# Side-chain recognition between a minibinder and ACR

The target was ACR from Pseudomonadota.

Target sequence: MELALTADQRSEGLMYRREMAPDHGMLFDMERVAPAHFWMRNTYISLDIIFIEKNGRVATIAANTEPLSERMIGSGVPVRFVLELVAGTAAKIGLAPGDRVDHPVIAAAQ

Starting minibinder sequence: EKPKMLNVHNLNEYPELFDFLMRFADEAIEVLVDKNLTEEEYEELFEELFERVKKEFGDEYSEEDLRIVARMMIEYIKDVIEEHNQ

This is the structural model for those sequences.
């Protein structure tokens, strides 16, 4: 699991990646609780984008996002973390809104 | 020189620009939610947003980047209005 903890890391995210292991992902700490807005510009790998509240609860999932799309993808509600996985991973592992994600970065923010 | 093109995955990393775009979108949606705009009318809305964002942020971002984010916001406005009218 890669981490996006700084502004530079969050800004780049998974852009320009041509490959990613099926069990790999990136966890973003947005630092503030607010609606999050992402797009797939310069992002070649289709992703599941999982918006996570401060307490680790999944708020919304944008599954199977379109590579290179410049359409805005928003959380719809305030969140603190974003988890990005290879597209289809959320469905494969049964991750859904309301589930809780456990991670040391999320636990430390409590 | 002007900043490089907007090469960010997380749009929240440009809060001043994004806040401006969202305020325009909220205002437009409030006025337009009960209307059935044609594609031409949405293009006019795009041109208005593009001119406003160039005036406010033209010294910070390239015109090409401002065009891209303005188009993005018009598509967002359309999506919200279409979803409301379903």
């Amino acid at each position: 699991m890669e981490l996006a903890l700084t502004a530079d890391q969050r800004s780049e995210g998974l852009m320009y990646r041509r490959e990613m292991a099926p069990d790999h992902g990136m966890l973003f700490d947005m630092e503030r609780v607010a609606p999050a807005h992402f797009w797939m510009r310069n992002t070649y790998i289709s992703l599941d984008i999982i918006f996570i509240e401060k307490n680790g609860r999944v708020a919304t999932i944008a599954a199977n996002t379109e590579p290179l799309s410049e359409r805005m993808i928003g959380s719809g509600v305030p969140v603190r973390f974003v988890l990005e996985l290879v597209a289809g991973t959320a469905a494969k592992i049964g991750l859904a809104p309301g589930d809780r994600v456990d991670h040391p970065v999320i636990a430390a923010a409590q | 020189e002007k900043p490089k093109m907007l090469n960010v995955h997380n749009l929240n990393e440009y809060p001043e620009l994004f806040d401006f775009l969202m305020r325009f979108a909220d205002e437009a949606i409030e006025v337009l939610v009960d209307k059935n705009l044609t594609e031409e009318e949405y293009e006019e809305l795009f041109e208005e947003l593009f001119e406003r964002v160039k005036k406010e942020f033209g010294d910070e971002y390239s015109e090409e980047d401002l065009r891209i984010v303005a188009r993005m916001m018009i598509e967002y406005i359309k999506d919200v209005i279409e979803e409301h009218n379903q």

All structures were predicted, and every judgment of binding was computed from them rather than measured.

## The binder's loop and third helix

The first step changed binder Met5 to Glu and Asn12 to Arg, and the variant was expected to be a weaker binder. Met5 had no lasting target contact, but Asn12, in the same loop, lay against target Met30 and Ala36 and hydrogen-bonded to the backbone of Pro35 and His37. Arginine may have been too long for that niche, although the variant could not be placed reliably.

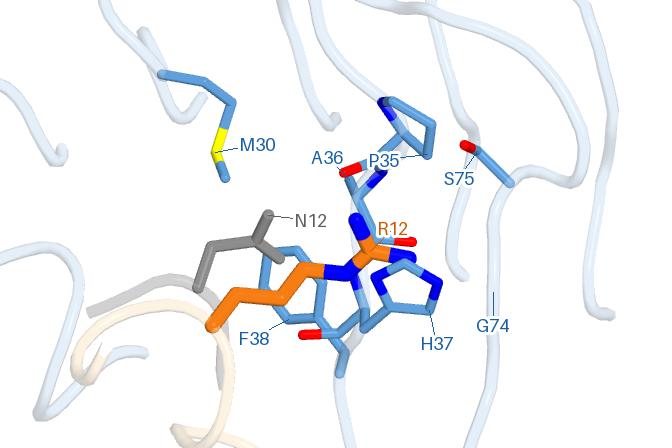
Asn12 to Arg, overlaid on the earlier pose, with the old side chain gray, the new one orange and target residues, including Met30, Pro35 and His37, blue. Only one of the repeated predictions is pictured each time, with dashes for its possible hydrogen bonds; the text goes by what most predictions agree on, which may be fewer bonds.

Changing binder Leu6 to Gln and Asn10 to Arg also gave a weaker predicted binder than the start. In the original loop, Leu6 used its backbone to bond to target Arg41, while Asn10 rested on target Phe38. The new arrangement was uncertain, but a positive charge may have been unwelcome near target Arg10.

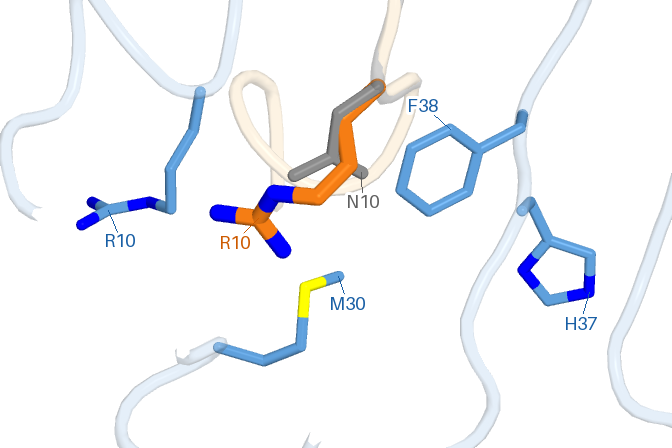
Asn10 to Arg, beside target Arg10, Met30, His37 and Phe38.

In the binder's third helix, Asp65 to His and Tyr76 to Arg were together expected to weaken binding. Asp65 had formed a salt bridge with target Arg41, and Tyr76 had leaned on target Met72. No dependable complex emerged, so the cost could have come from losing the acid, the aromatic ring or both.

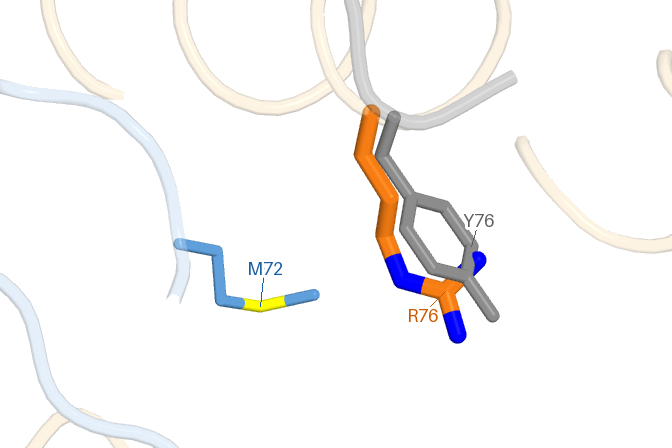
Tyr76 to Arg, beside target Met72.

The next step paired binder Glu13 to Lys with Val69 to Ala, and a weaker binder was predicted. Glu13, in the loop, had touched Ala7, Arg10 and Ser11 on a target helix and made a salt bridge to that arginine. Val69 had met target Trp39 from the third helix. Charge repulsion and reduced nonpolar contact were both plausible causes, though the variant's position remained unresolved.

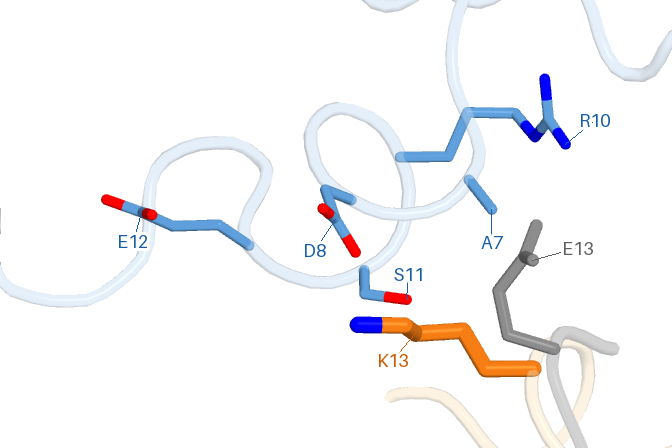
Glu13 to Lys, overlaid on the earlier pose near target Ala7, Arg10 and Ser11.

With binder Leu11 to Tyr and Asp65 to Asn, the design was again expected to bind more weakly. Leu11 had shared a backbone hydrogen bond with target His37 and nestled among His37, Trp39 and Met72. Tyrosine may have crowded this site, and neutral asparagine could not preserve the salt bridge to target Arg41. The model was too uncertain to show the new contacts.

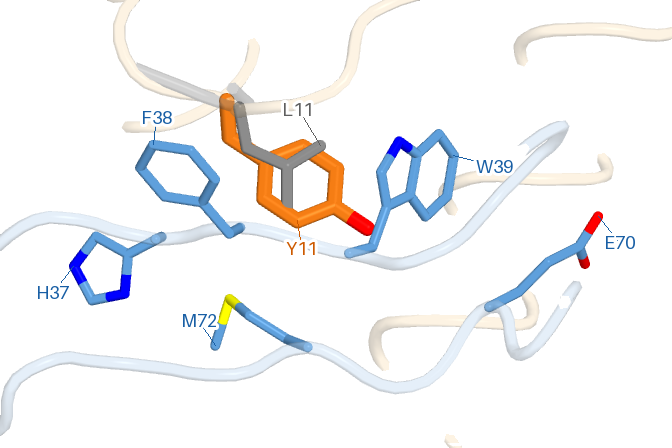
Leu11 to Tyr, among target His37, Trp39 and Met72.

Binder Met5 to Leu and Asn12 to Gln left predicted binding about the same. Position 5 still had no steady partner. Gln12 gave up the contacts with target Met30 and Pro35, but kept Ala36 and the bond to the His37 backbone, while adding packing and another hydrogen bond with His37. The longer amide apparently traded one set of interactions for a comparable one.

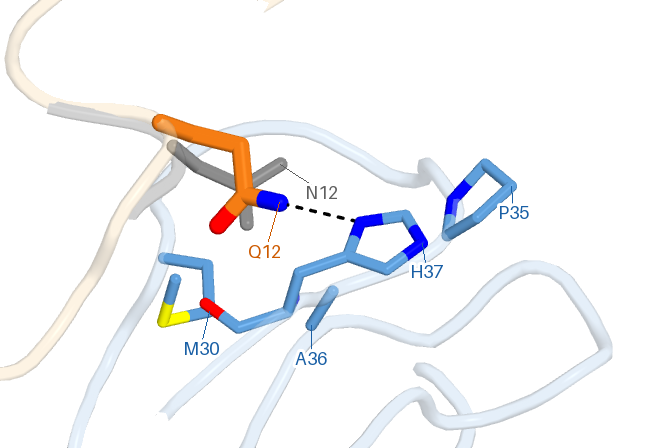
Asn12 to Gln, with target Met30, Pro35, Ala36 and His37.

The loop substitutions His9 to Lys and Glu13 to Ser were likewise expected to give a binder of similar strength. His9 had made backbone hydrogen bonds with target Ser11 and Trp39, bonded to Glu84 and the Trp39 backbone, and touched Gly13, Met15, Phe28 and Phe38. Serine removed the charge that had paired with target Arg10. The variant lacked a trustworthy placement, and the old contacts did not explain this tolerance. The starting sequence remained the best design so far.

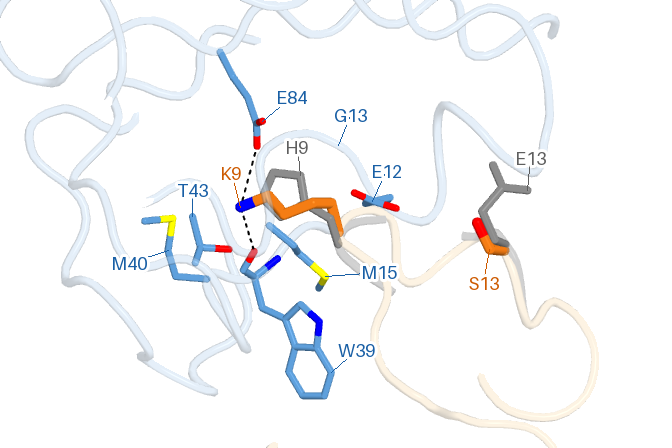
His9 to Lys and Glu13 to Ser, with target Gly13, Met15, Trp39 and Glu84.

## The surfaces around target Phe38 and Trp39

Binder Val8 to Thr and Asn10 to Phe produced what was expected to be a stronger binder. Threonine, similar in shape to valine, preserved the contact with target Ser11 and the backbone bond to Trp39, and added a hydrogen bond to Ser11. Where Asn10 had reached only target Phe38, Phe10 spread across Phe28, Met30, Phe38 and Val82, a nonpolar patch suited to an aromatic ring.

Either gain could have outweighed the contacts lost nearby, those of binder His9 with target Gly13 and Met15 and the packing of binder Leu11 against target His37. Both substitutions were carried forward in the best design so far.

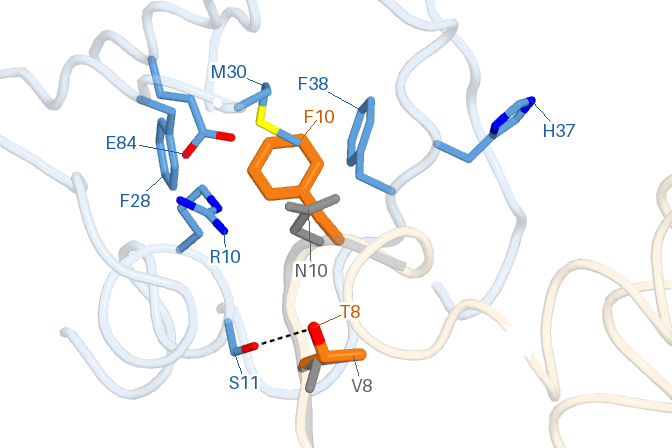
Asn10 to Phe and Val8 to Thr, with target Ser11, Phe28, Met30 and Phe38.

On that background, binder Leu6 to Phe and Met72 to Arg made for a far weaker predicted binder. Leu6 had supplied its backbone bond to target Arg41, and the binder's Met72, in the third helix, had lain against Trp39 and the target's own Met72. Burying a charge there would probably be costly, but no reliable arrangement was found, and the added ring at position 6 may have contributed.

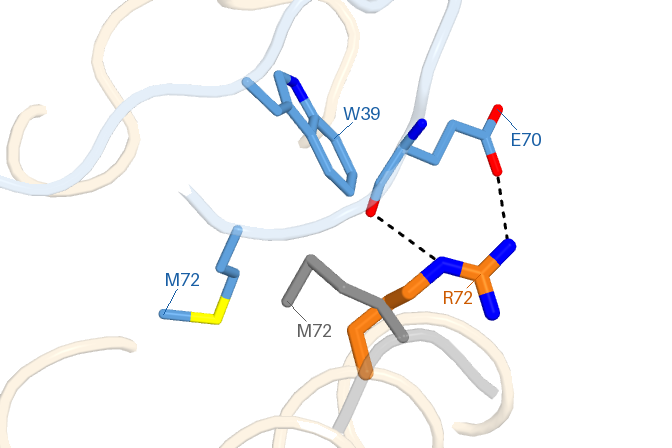
Binder Met72 to Arg, facing target Trp39, Glu70 and Met72.

The following step changed binder Phe10 to Ile and Glu13 to Asp, and weaker binding was expected. Ile10 retained target Phe28, Met30 and Phe38 and exchanged Val82 for Arg10. Asp13 hydrogen-bonded to target Ser11 but lost Ala7 and the Arg10 salt bridge. Although binder His9 regained target Met15 and binder Leu11 again lay against target His37, the smaller side chains seemed to serve this surface less well.

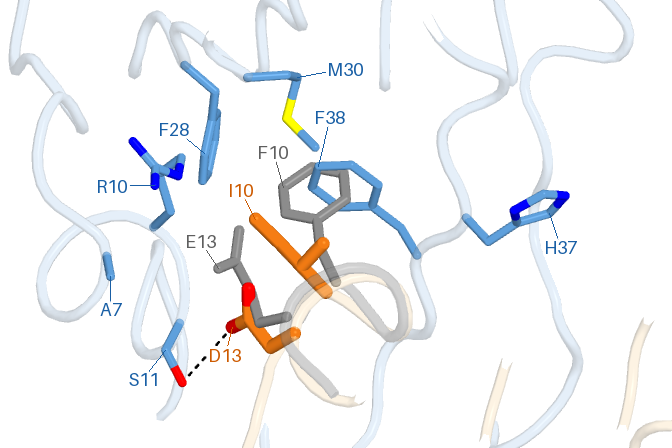
Phe10 to Ile and Glu13 to Asp, with target Arg10, Ser11, Phe28, Met30 and Phe38.

A variant carrying Phe18 to Leu and Met72 to Ile was expected to be a weaker binder than the best design so far. Phe18, in the binder's first helix, had spanned target His37 and Met72, whereas leucine reached only His37. Ile72 kept target Trp39 and Met72 and added Glu70. These contacts offered no clear explanation, although branched isoleucine may have fitted less comfortably than flexible methionine.

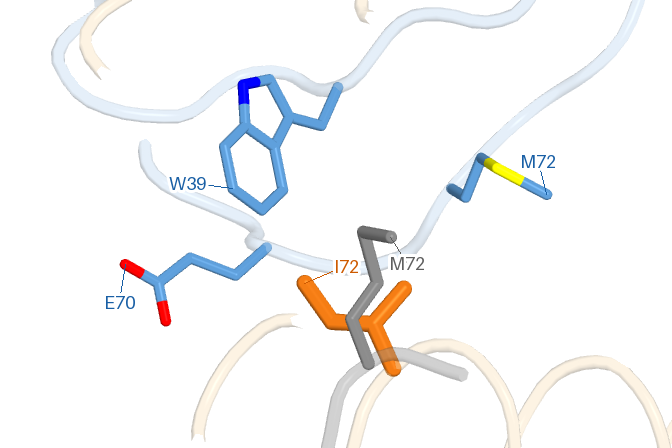
Binder Met72 to Ile, facing target Trp39, Glu70 and Met72.

When binder His9 to Met was combined with Glu13 to Leu, the prediction was a far weaker binder. Neither new side chain could reproduce the polar links of the old ones, from His9 to target Glu84 and the Trp39 backbone, and from Glu13 to target Arg10. Since lysine and serine had been tolerated at these positions in the starting design, the loss of polarity may have mattered most. The variant's own contacts could not be established.

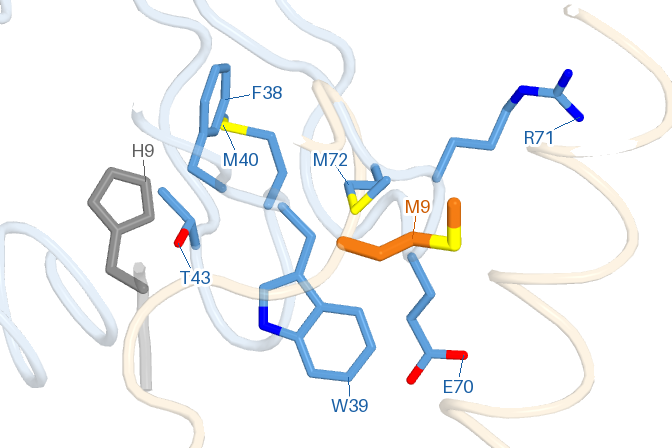
His9 to Met, overlaid on the earlier pose, with target Phe38, Trp39, Met40 and Thr43.

Binder Leu11 to His and Tyr76 to Phe were also expected to weaken binding greatly. Leu11 had sat against target Trp39 and Met72, and Tyr76 against that same methionine. Phenylalanine preserved the ring at position 76, so suspicion fell more naturally on a polar histidine in leucine's nonpolar site. The pair was not separated, however, and the modelled complex was unreliable.

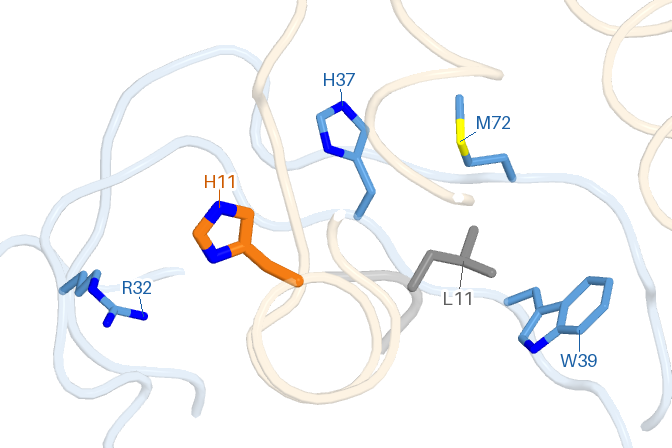
Leu11 to His, overlaid on the earlier pose near target His37, Trp39 and Met72.

## The target's arginines and their neighbours

The next step changed binder Phe18 to Ile and Glu75 to Asp, and the result was expected to be a far stronger binder. In the third helix, the shorter Asp75 maintained the salt bridge with target Arg71 and now also packed against it. Ile18, like leucine before it, kept target His37 and lost Met72, so that loss was evidently tolerable.

The loop contacts shifted as well. Binder His9 gained target Met15, while binder Phe10 exchanged target Phe28 and Val82 for Arg10 and Ala36. A snugger charge pair or a resettled loop might have explained the gain, but neither substitution was tested alone. This variant became the best design so far.

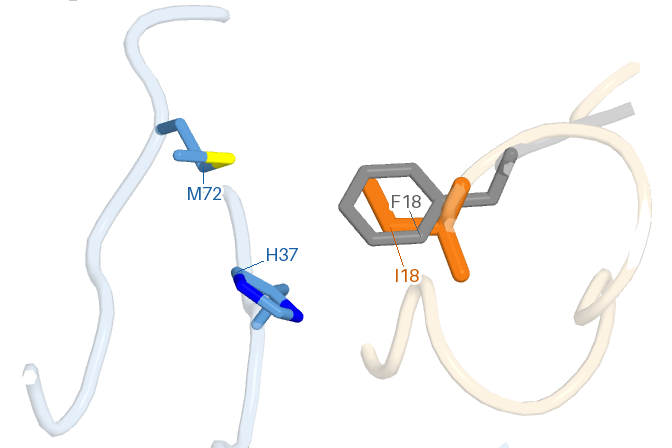
Phe18 to Ile, beside target His37 and Met72.

Adding Leu6 to Arg and Glu13 to Asp to that design gave a far weaker expected binder. Arg6 kept the backbone bond to target Arg41 but brought a like charge close to it, and the salt bridge from binder Asp65 to Arg41 disappeared. Asp13 still paired with target Arg10 and touched Ala7, but no longer packed against Arg10 or Ser11. Binder Phe10 also lost target Ala36, and binder Leu11 lost target Trp39. Repulsion and a shorter reach may together have unsettled the loop.

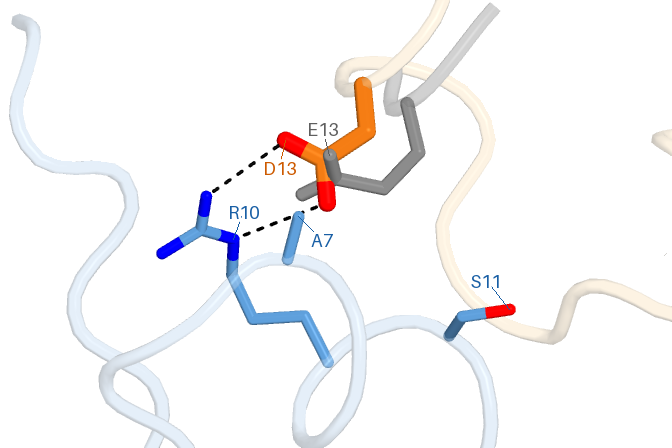
Glu13 to Asp, beside target Ala7, Arg10 and Ser11.

With Met5 to Pro and Ile68 to Val, the design was expected to be a stronger binder, and both substitutions were kept. Proline, like methionine, made no persistent target contact. Val68, in the third helix, touched target Trp39 and Glu70 just as isoleucine had. The contacts thus left the gain unexplained, although proline may have stiffened the loop.

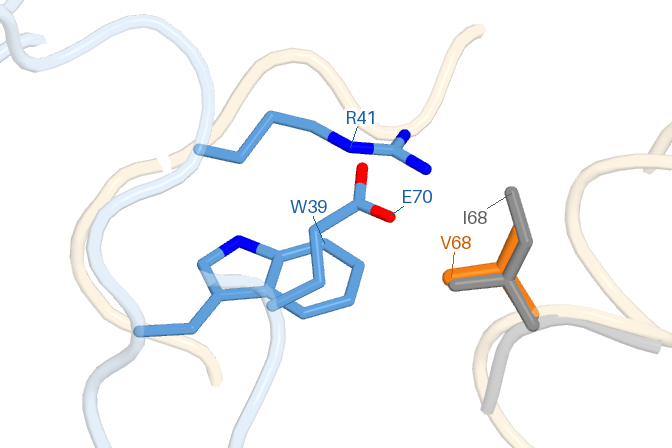
Ile68 to Val, with target Trp39, Arg41 and Glu70.

## The interface as a whole

The best design overall carried Met5 to Pro, Val8 to Thr, Asn10 to Phe, Phe18 to Ile, Ile68 to Val and Glu75 to Asp. Its interface was modelled with confidence, and it was expected to be a far stronger binder than the start.

Final sequence: EKPKPLNTHFLNEYPELIDFLMRFADEAIEVLVDKNLTEEEYEELFEELFERVKKEFGDEYSEEDLRVVARMMIDYIKDVIEEHNQ

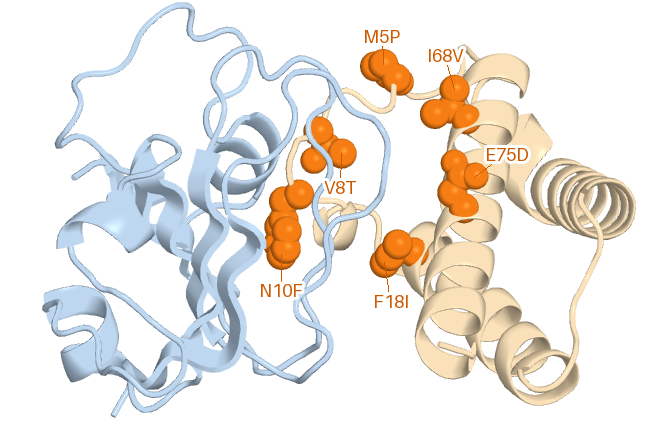
The final complex, with the target pale blue, the binder pale orange and side chains that differ from the start as orange spheres.

The predictions favored a binder loop whose backbone bonded to target Ser11, His37, Trp39 and Arg41. Its preferred side chains were a small hydroxyl-bearing one at position 8, polar histidine at 9 near target Glu84, an aromatic ring at 10 against target Phe38, leucine at 11, an amide at 12, and glutamate at 13 facing target Arg10. Proline at 5 accompanied a gain without a steady contact.

From the helices, they favored nonpolar cover for target His37, Trp39 and Met72, supplied by binder Ile18, Met22, Val68, Val69, Met72, Met73 and Tyr76. Acids flanked this patch, with binder Asp65 meeting target Arg41, and binder Asp75 and Asp79 meeting target Arg71.

Because substitutions came in pairs, the warnings remained tentative. The predictions argued against positive charges near the target's arginines, arginine at binder positions 12, 72 or 76, isoleucine at 72, polar rings at 11, removing the acid at 65, aspartate at 13, and making positions 9 and 13 both nonpolar.